The target was a toxin of the PemK/MazF family, from a type II toxin-antitoxin system of the Terrabacteria group.

Target sequence: MRGDIHRLRAPQGRRGHEQAGERFAVILQSDDLMLSTVLVAPTSRSALPRSFRPTISIGGERTQVLVEQTSAVAPERLGSLVGHVSREELDGIDGALRLALQLD

The site combined strand residues such as L39 and S71, helical L97 and R98, and loops around Q29 to T37, L48 to R53 and V67 to T70. The binder was an 81-residue minibinder that presented two helices to this surface.

Starting binder: SERERLRRQEEFLLRMIRQLEYLREHIMAEAAREAERMRAAGYSEEEIREAEEDYGEDLMNVGASIRQLAADVEAVRRRLS

Computed backbone of the complex, before any changes:
Amino acid sequence: MRGDIHRLRAPQGRRGHEQAGERFAVILQSDDLMLSTVLVAPTSRSALPRSFRPTISIGGERTQVLVEQTSAVAPERLGSLVGHVSREELDGIDGALRLALQLD
Amino acid sequence: SERERLRRQEEFLLRMIRQLEYLREHIMAEAAREAERMRAAGYSEEEIREAEEDYGEDLMNVGASIRQLAADVEAVRRRLS
Repeated sequence: MRGDIHRLRAPQGRRGHEQAGERFAVILQSDDLMLSTVLVAPTSRSALPRSFRPTISIGGERTQVLVEQTSAVAPERLGSLVGHVSREELDGIDGALRLALQLD
Repeated sequence: SERERLRRQEEFLLRMIRQLEYLREHIMAEAAREAERMRAAGYSEEEIREAEEDYGEDLMNVGASIRQLAADVEAVRRRLS
């Protein structure tokens, strides 16, 4: 669902030797899209602040949404659901992508 | 049907590409404004170049995203043809 926050797995999938990561991603697509891929924006706590990188809270920690790294990923790359962005946070993401202009 | 789903996916990907192209223009404009602000504030040319390089990385990232999505559009179009 759009605005859901998932853990993002490594590109090789769920091999038993994959390194644990703290990568998260925000779902950007609407529910009516095909299930073959999911459009996401990854997050980072260490990325430089930018006007086009909205801030969200994950587990009480501020992190940035890297809208410039938006990509389509296989659903298998989505790990556990860890949260949902607030209405205000989703508006910030839409503003960075100018998606709010399409909600009129 | 699968055809209708593919057409909706193509439309969404094309819309996302357009939005990322707009973001790219916005990043370029912001980089120019930041460089001008830094000059007015007396920052050194080296400091300004470093800031410009950081924006250059952002621009490379958005370009890579656009290229990935364009390839996804091509794949969808092949399924449709």

All structures and outcomes here were computed, so they are plausible predictions that no experiment has checked. Each step edited the best binder so far, the parent sequence.

The first edit, Q9K in helix 1, was predicted to enhance affinity over the parent sequence. Glutamine had only grazed the target, whereas lysine hydrogen-bonded to target Q29, T37 and the L33 backbone, and lay against L33 and L35. Its long stem and charged tip probably suited a loop offering both greasy and polar partners. K9 was kept.

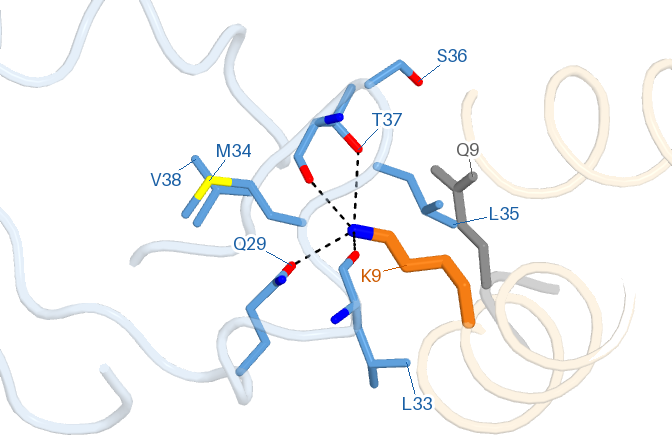
Q9K beside target Q29, L33, L35 and T37, with the old side chain gray, the new one orange and target residues blue. Here and below, any dashes link polar atoms that lie close in one sampled model; the text follows the consensus of the predictions, so the two can differ.

Predicted affinity after E2Y, at the start of helix 1, stood above that of the parent sequence. The glutamate had no steady partner, while the tyrosine rested on target L35, plausibly covering exposed hydrophobic surface. Y2 was carried forward.

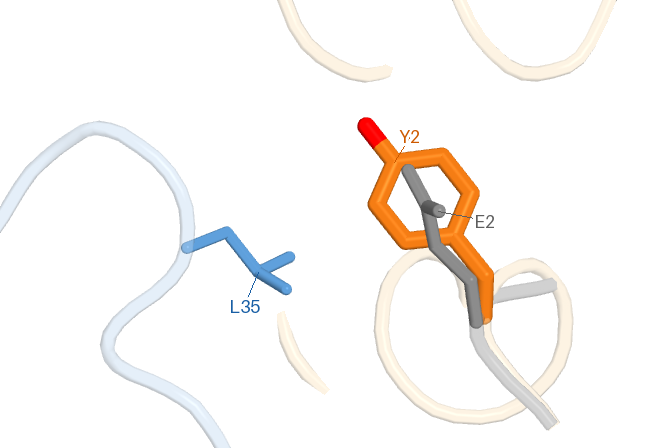
E2Y beside target L35.

The next step paired F12Y with M16Q in helix 1, and predicted affinity fell sharply. Y12 kept the ring's contacts and added a hydrogen bond to the target's L28 backbone, but Q16 retained L39 while losing L97 and L99. Polar groups may have been costly among these leucines, though neither edit could be blamed alone.

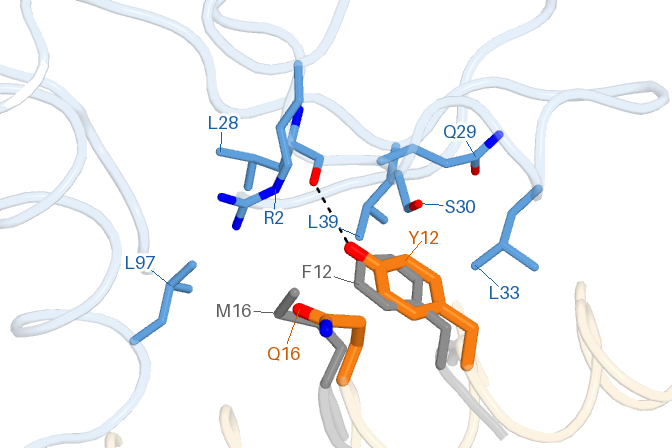
F12Y and M16Q near target L28, Q29, L33, L39 and L97.

After Q19A in helix 1 and V62A in helix 2, computed affinity was higher. A19 still touched target L97 but gave up R98 and L99, and A62 kept the backbone hydrogen bond to target E68 without valine's packing. Smaller side chains may have let the helices settle, as binder L13 now reached target L39. Both edits were retained.

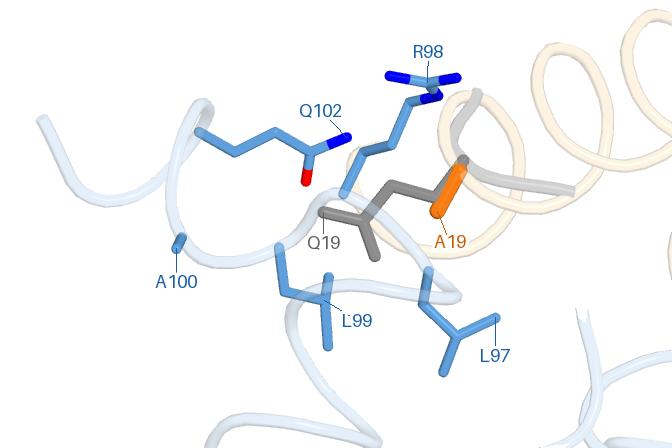
Q19A beside target L97, R98 and L99.

With E30R in helix 1 and L69F in helix 2, the modelled binder fell far short of the parent sequence. R30 hydrogen-bonded to target S51, and F69 spread from target L39 onto T70, S71 and A72. However, binder M16 lost L39, so the ring may have crowded it, and the arginine brought positive charge to an already basic loop.

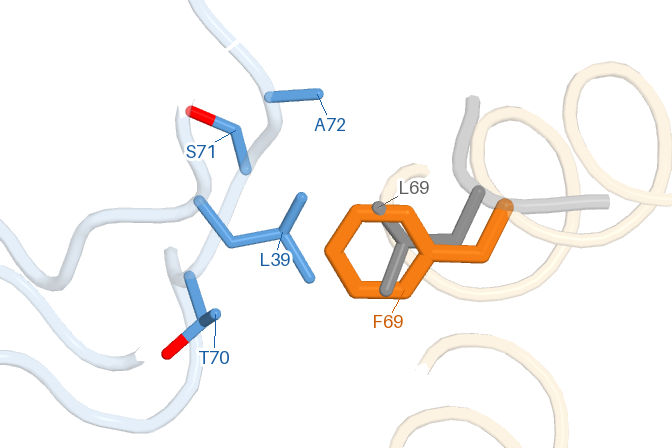
L69F against target L39, T70, S71 and A72.

N61D in helix 2 was expected to hold the target about as tightly as before. Asparagine had leaned on target Q69; aspartate hydrogen-bonded to it but also sat near the like charge of target E68. The effects may have cancelled, and N61 stayed.

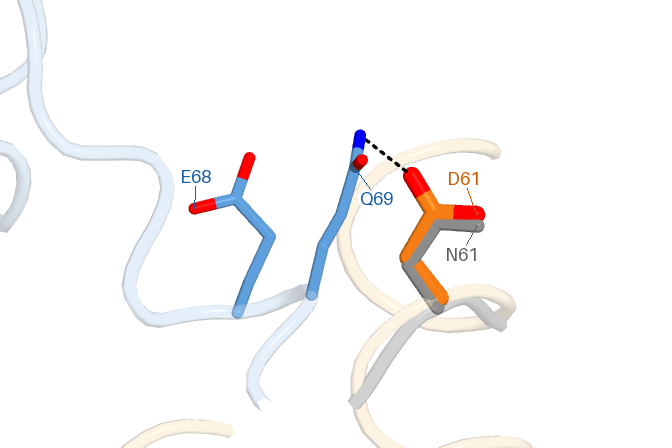
N61D beside target E68 and Q69.

L20I with L23Y, both in helix 1, was predicted to reduce affinity greatly. I20 picked up target E68, and Y23 added target A96 and A100 to leucine's contacts with F52, V67 and E68. Meanwhile binder M16 lost target L39 and A19 lost L97, suggesting that the new side chains displaced the helix.

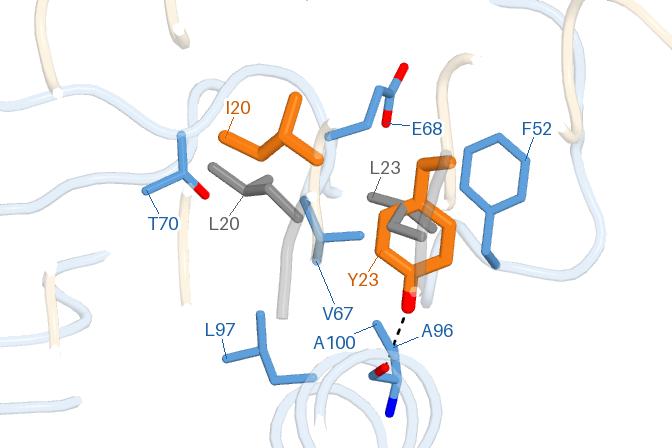
L23Y and L20I among target F52, V67, E68, A96 and A100.

Modelled affinity after D58E in helix 2 stood below that of the parent sequence. Glutamate preserved aspartate's salt bridges to target R50 and R53 and its packing on F52, so the contacts did not explain the loss. The longer chain may simply have been harder to seat.

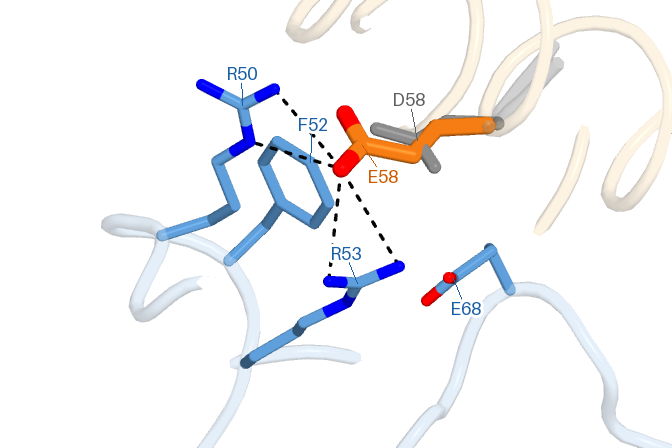
D58E beside target R50, F52, R53 and E68.

For D72Y, further along helix 2, the prediction also went down. A hydrogen bond to target T37 gave way to ring packing on target T37 and A72, while binder Y2 and R5 slipped off L35. The new packing apparently did not repay those losses.

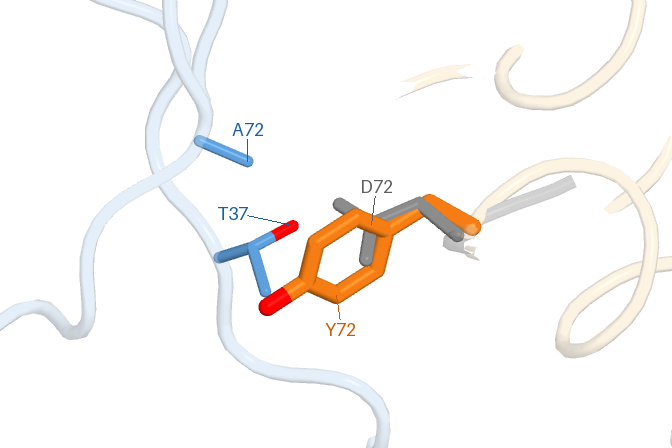
D72Y beside target T37 and A72.

After F12L and H26V in helix 1, predicted affinity was higher. L12 kept target Q29 and L39 but released L28 and L33, and V26 only brushed F52, losing histidine's hydrogen bond to S51. Binder L20, S65 and L69 gained packing on target E68, Q69 and S71 respectively, so trimming bulk may have improved the overall fit. Both edits joined the parent sequence.

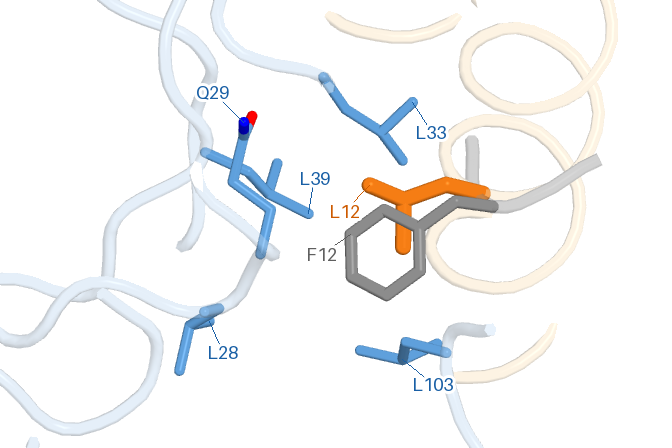
F12L beside target L28, Q29, L33 and L39.

With D58N in place, the binder was predicted to underperform the parent sequence badly, and it could not be placed on the target with confidence. Asparagine is nearly aspartate's shape but cannot form its salt bridges to target R50 and R53. That charge probably anchored helix 2.

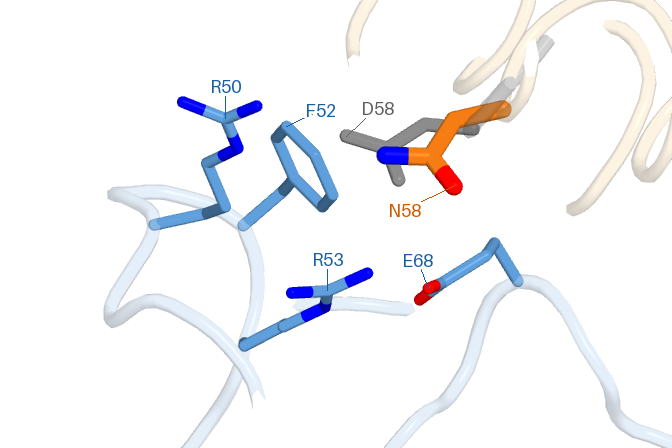
D58N, laid onto the earlier design's pose, beside target R50, F52, R53 and E68.

Had R8I and L23I been adopted in helix 1, the expected hold on the target would have been about equal. I8 kept target L33 without arginine's salt bridge to D32, and I23 kept V67 and E68 but lost F52. New packing of binder V26 on F52 and L13 on L39 may have compensated. The parent sequence was unchanged.

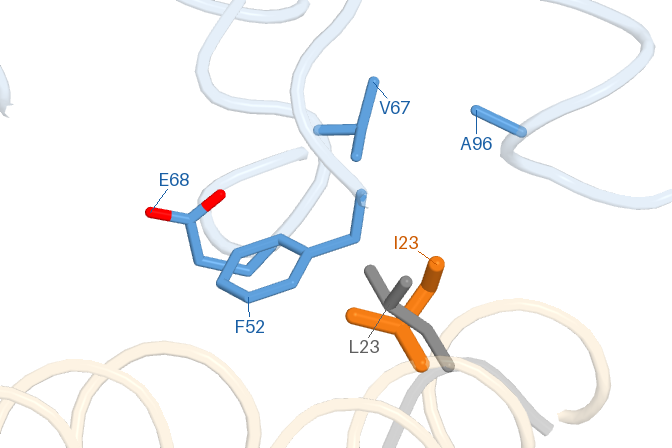
L23I near target F52, V67 and E68.

R8F with A19I, on the same helix, was predicted to reduce affinity severely. F8 lost both target D32 and L33. I19 reached target L101 as well as L97, but binder M16 lost L97, hinting that a branched residue competed for room there.

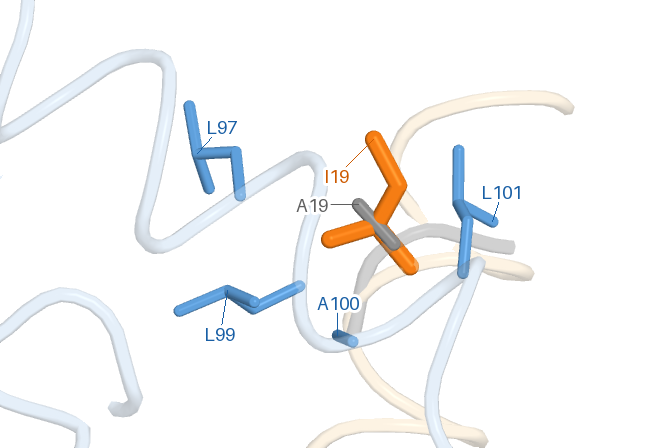
A19I beside target L97 and L101.

Computed affinity after R8N and V26W in helix 1 stood below that of the parent sequence. N8 kept target L33 but not the D32 salt bridge, while W26 hydrogen-bonded to target S51 and covered F52 and A96. Losing that bridge had been tolerated in the I8 variant, which cast suspicion on the tryptophan's bulk without proving it responsible.

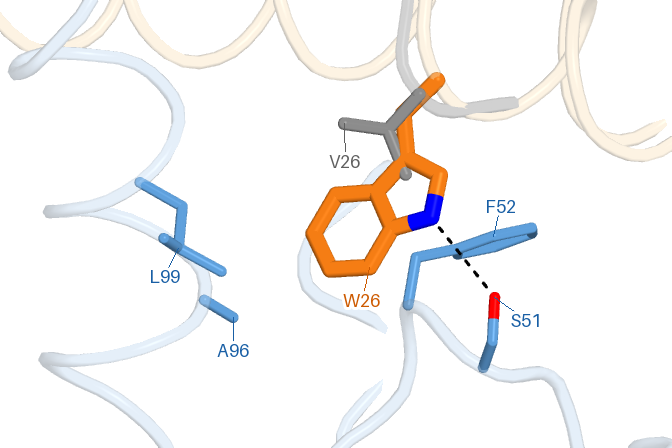
V26W against target S51, F52 and A96.

Next came Y22R in helix 1 with D54S in helix 2, and predicted affinity rose. Tyrosine had packed on and hydrogen-bonded to target R98, which arginine only skimmed. Serine formed a hydrogen bond to target R50, which aspartate had scarcely reached, and binder E30 gained packing on F52. The gain may have come from around that loop, but the edits were not tested apart. Both were kept.

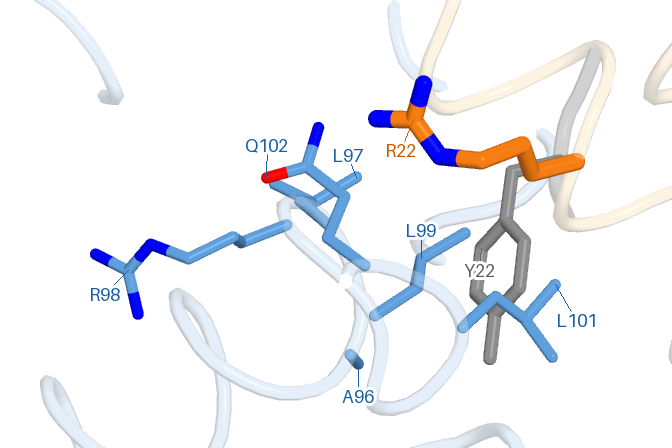
Y22R near target L97, R98 and L99.

After M16Q in helix 1 and Y55F in helix 2, modelled affinity was lower. F55 packed on target R50 as tyrosine had, while Q16 kept L39 but exchanged T70 and L97 for L99. This echoed the earlier Q16 variant and suggested that an amide suited the patch poorly, although both tests included another edit.

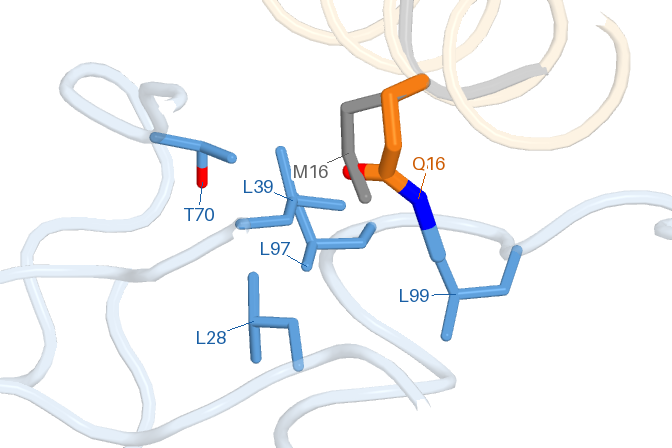
M16Q among target L39, T70, L97 and L99.

With M16V alone, the binder was predicted to match the parent sequence. Valine touched only target T70, giving up L39 and L97, so nonpolar character may have mattered more here than reach. M16 remained.

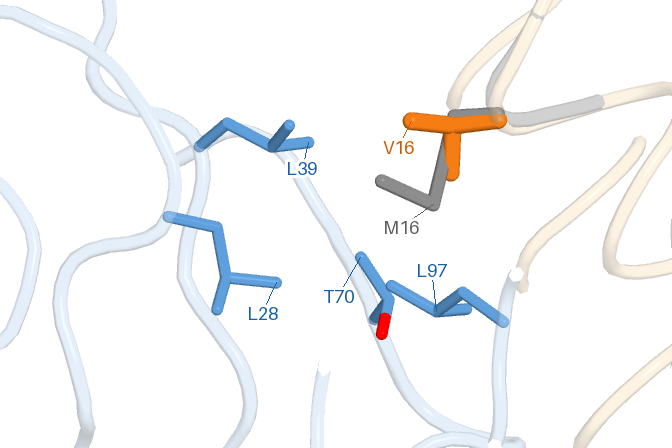
M16V near target L39, T70 and L97.

Had E30K been adopted in helix 1, the target would be expected to be held more weakly. Lysine kept the hydrogen bond to target S51 but lost the packing on F52. As with arginine earlier, positive charge was probably unwelcome near the target's R50 and R53, and E30 stayed.

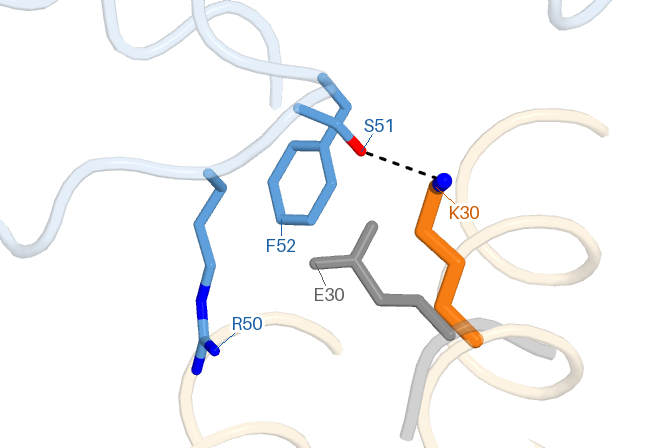
E30K beside target R50, S51 and F52.

The best design carried E2Y, Q9K, F12L, Q19A, Y22R, H26V, D54S and V62A. It was predicted to bind far better than the starting binder, with a confidently modelled interface.

Final binder: SYRERLRRKEELLLRMIRALERLREVIMAEAAREAERMRAAGYSEEEIREAEESYGEDLMNAGASIRQLAADVEAVRRRLS

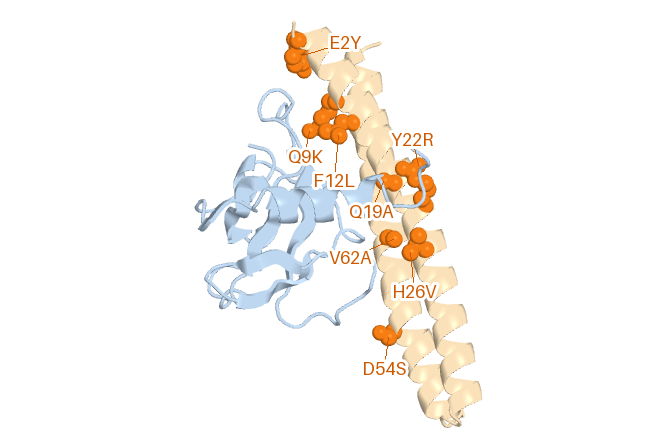
The final complex, with the target pale blue, the binder pale orange and side chains that differ from the start as orange spheres.

For this target, the predictions favored aspartate at binder position 58, facing target R50 and R53, with neither its length nor its charge altered. At the other end, they favored lysine at 9 to hydrogen-bond with target Q29 and T37, and tyrosine at 2 to cover L35. Between these, they favored modest nonpolar side chains: leucine at 12, methionine or valine at 16, and leucine or isoleucine at 23, against the surface formed by target L39, T70, V67 and F52. Binder A62 and S65 supplied hydrogen bonds to the target backbone around E68 and T70.

Small residues at binder positions 19, 26, 54 and 62 were also favored, though only tested in pairs. The predictions argued against positive charge at 30, tyrosine at 72 and, less certainly, glutamine at 16 or added bulk at 19, 23, 26 and 69. Larger side chains often gained contacts of their own while their neighbors lost theirs.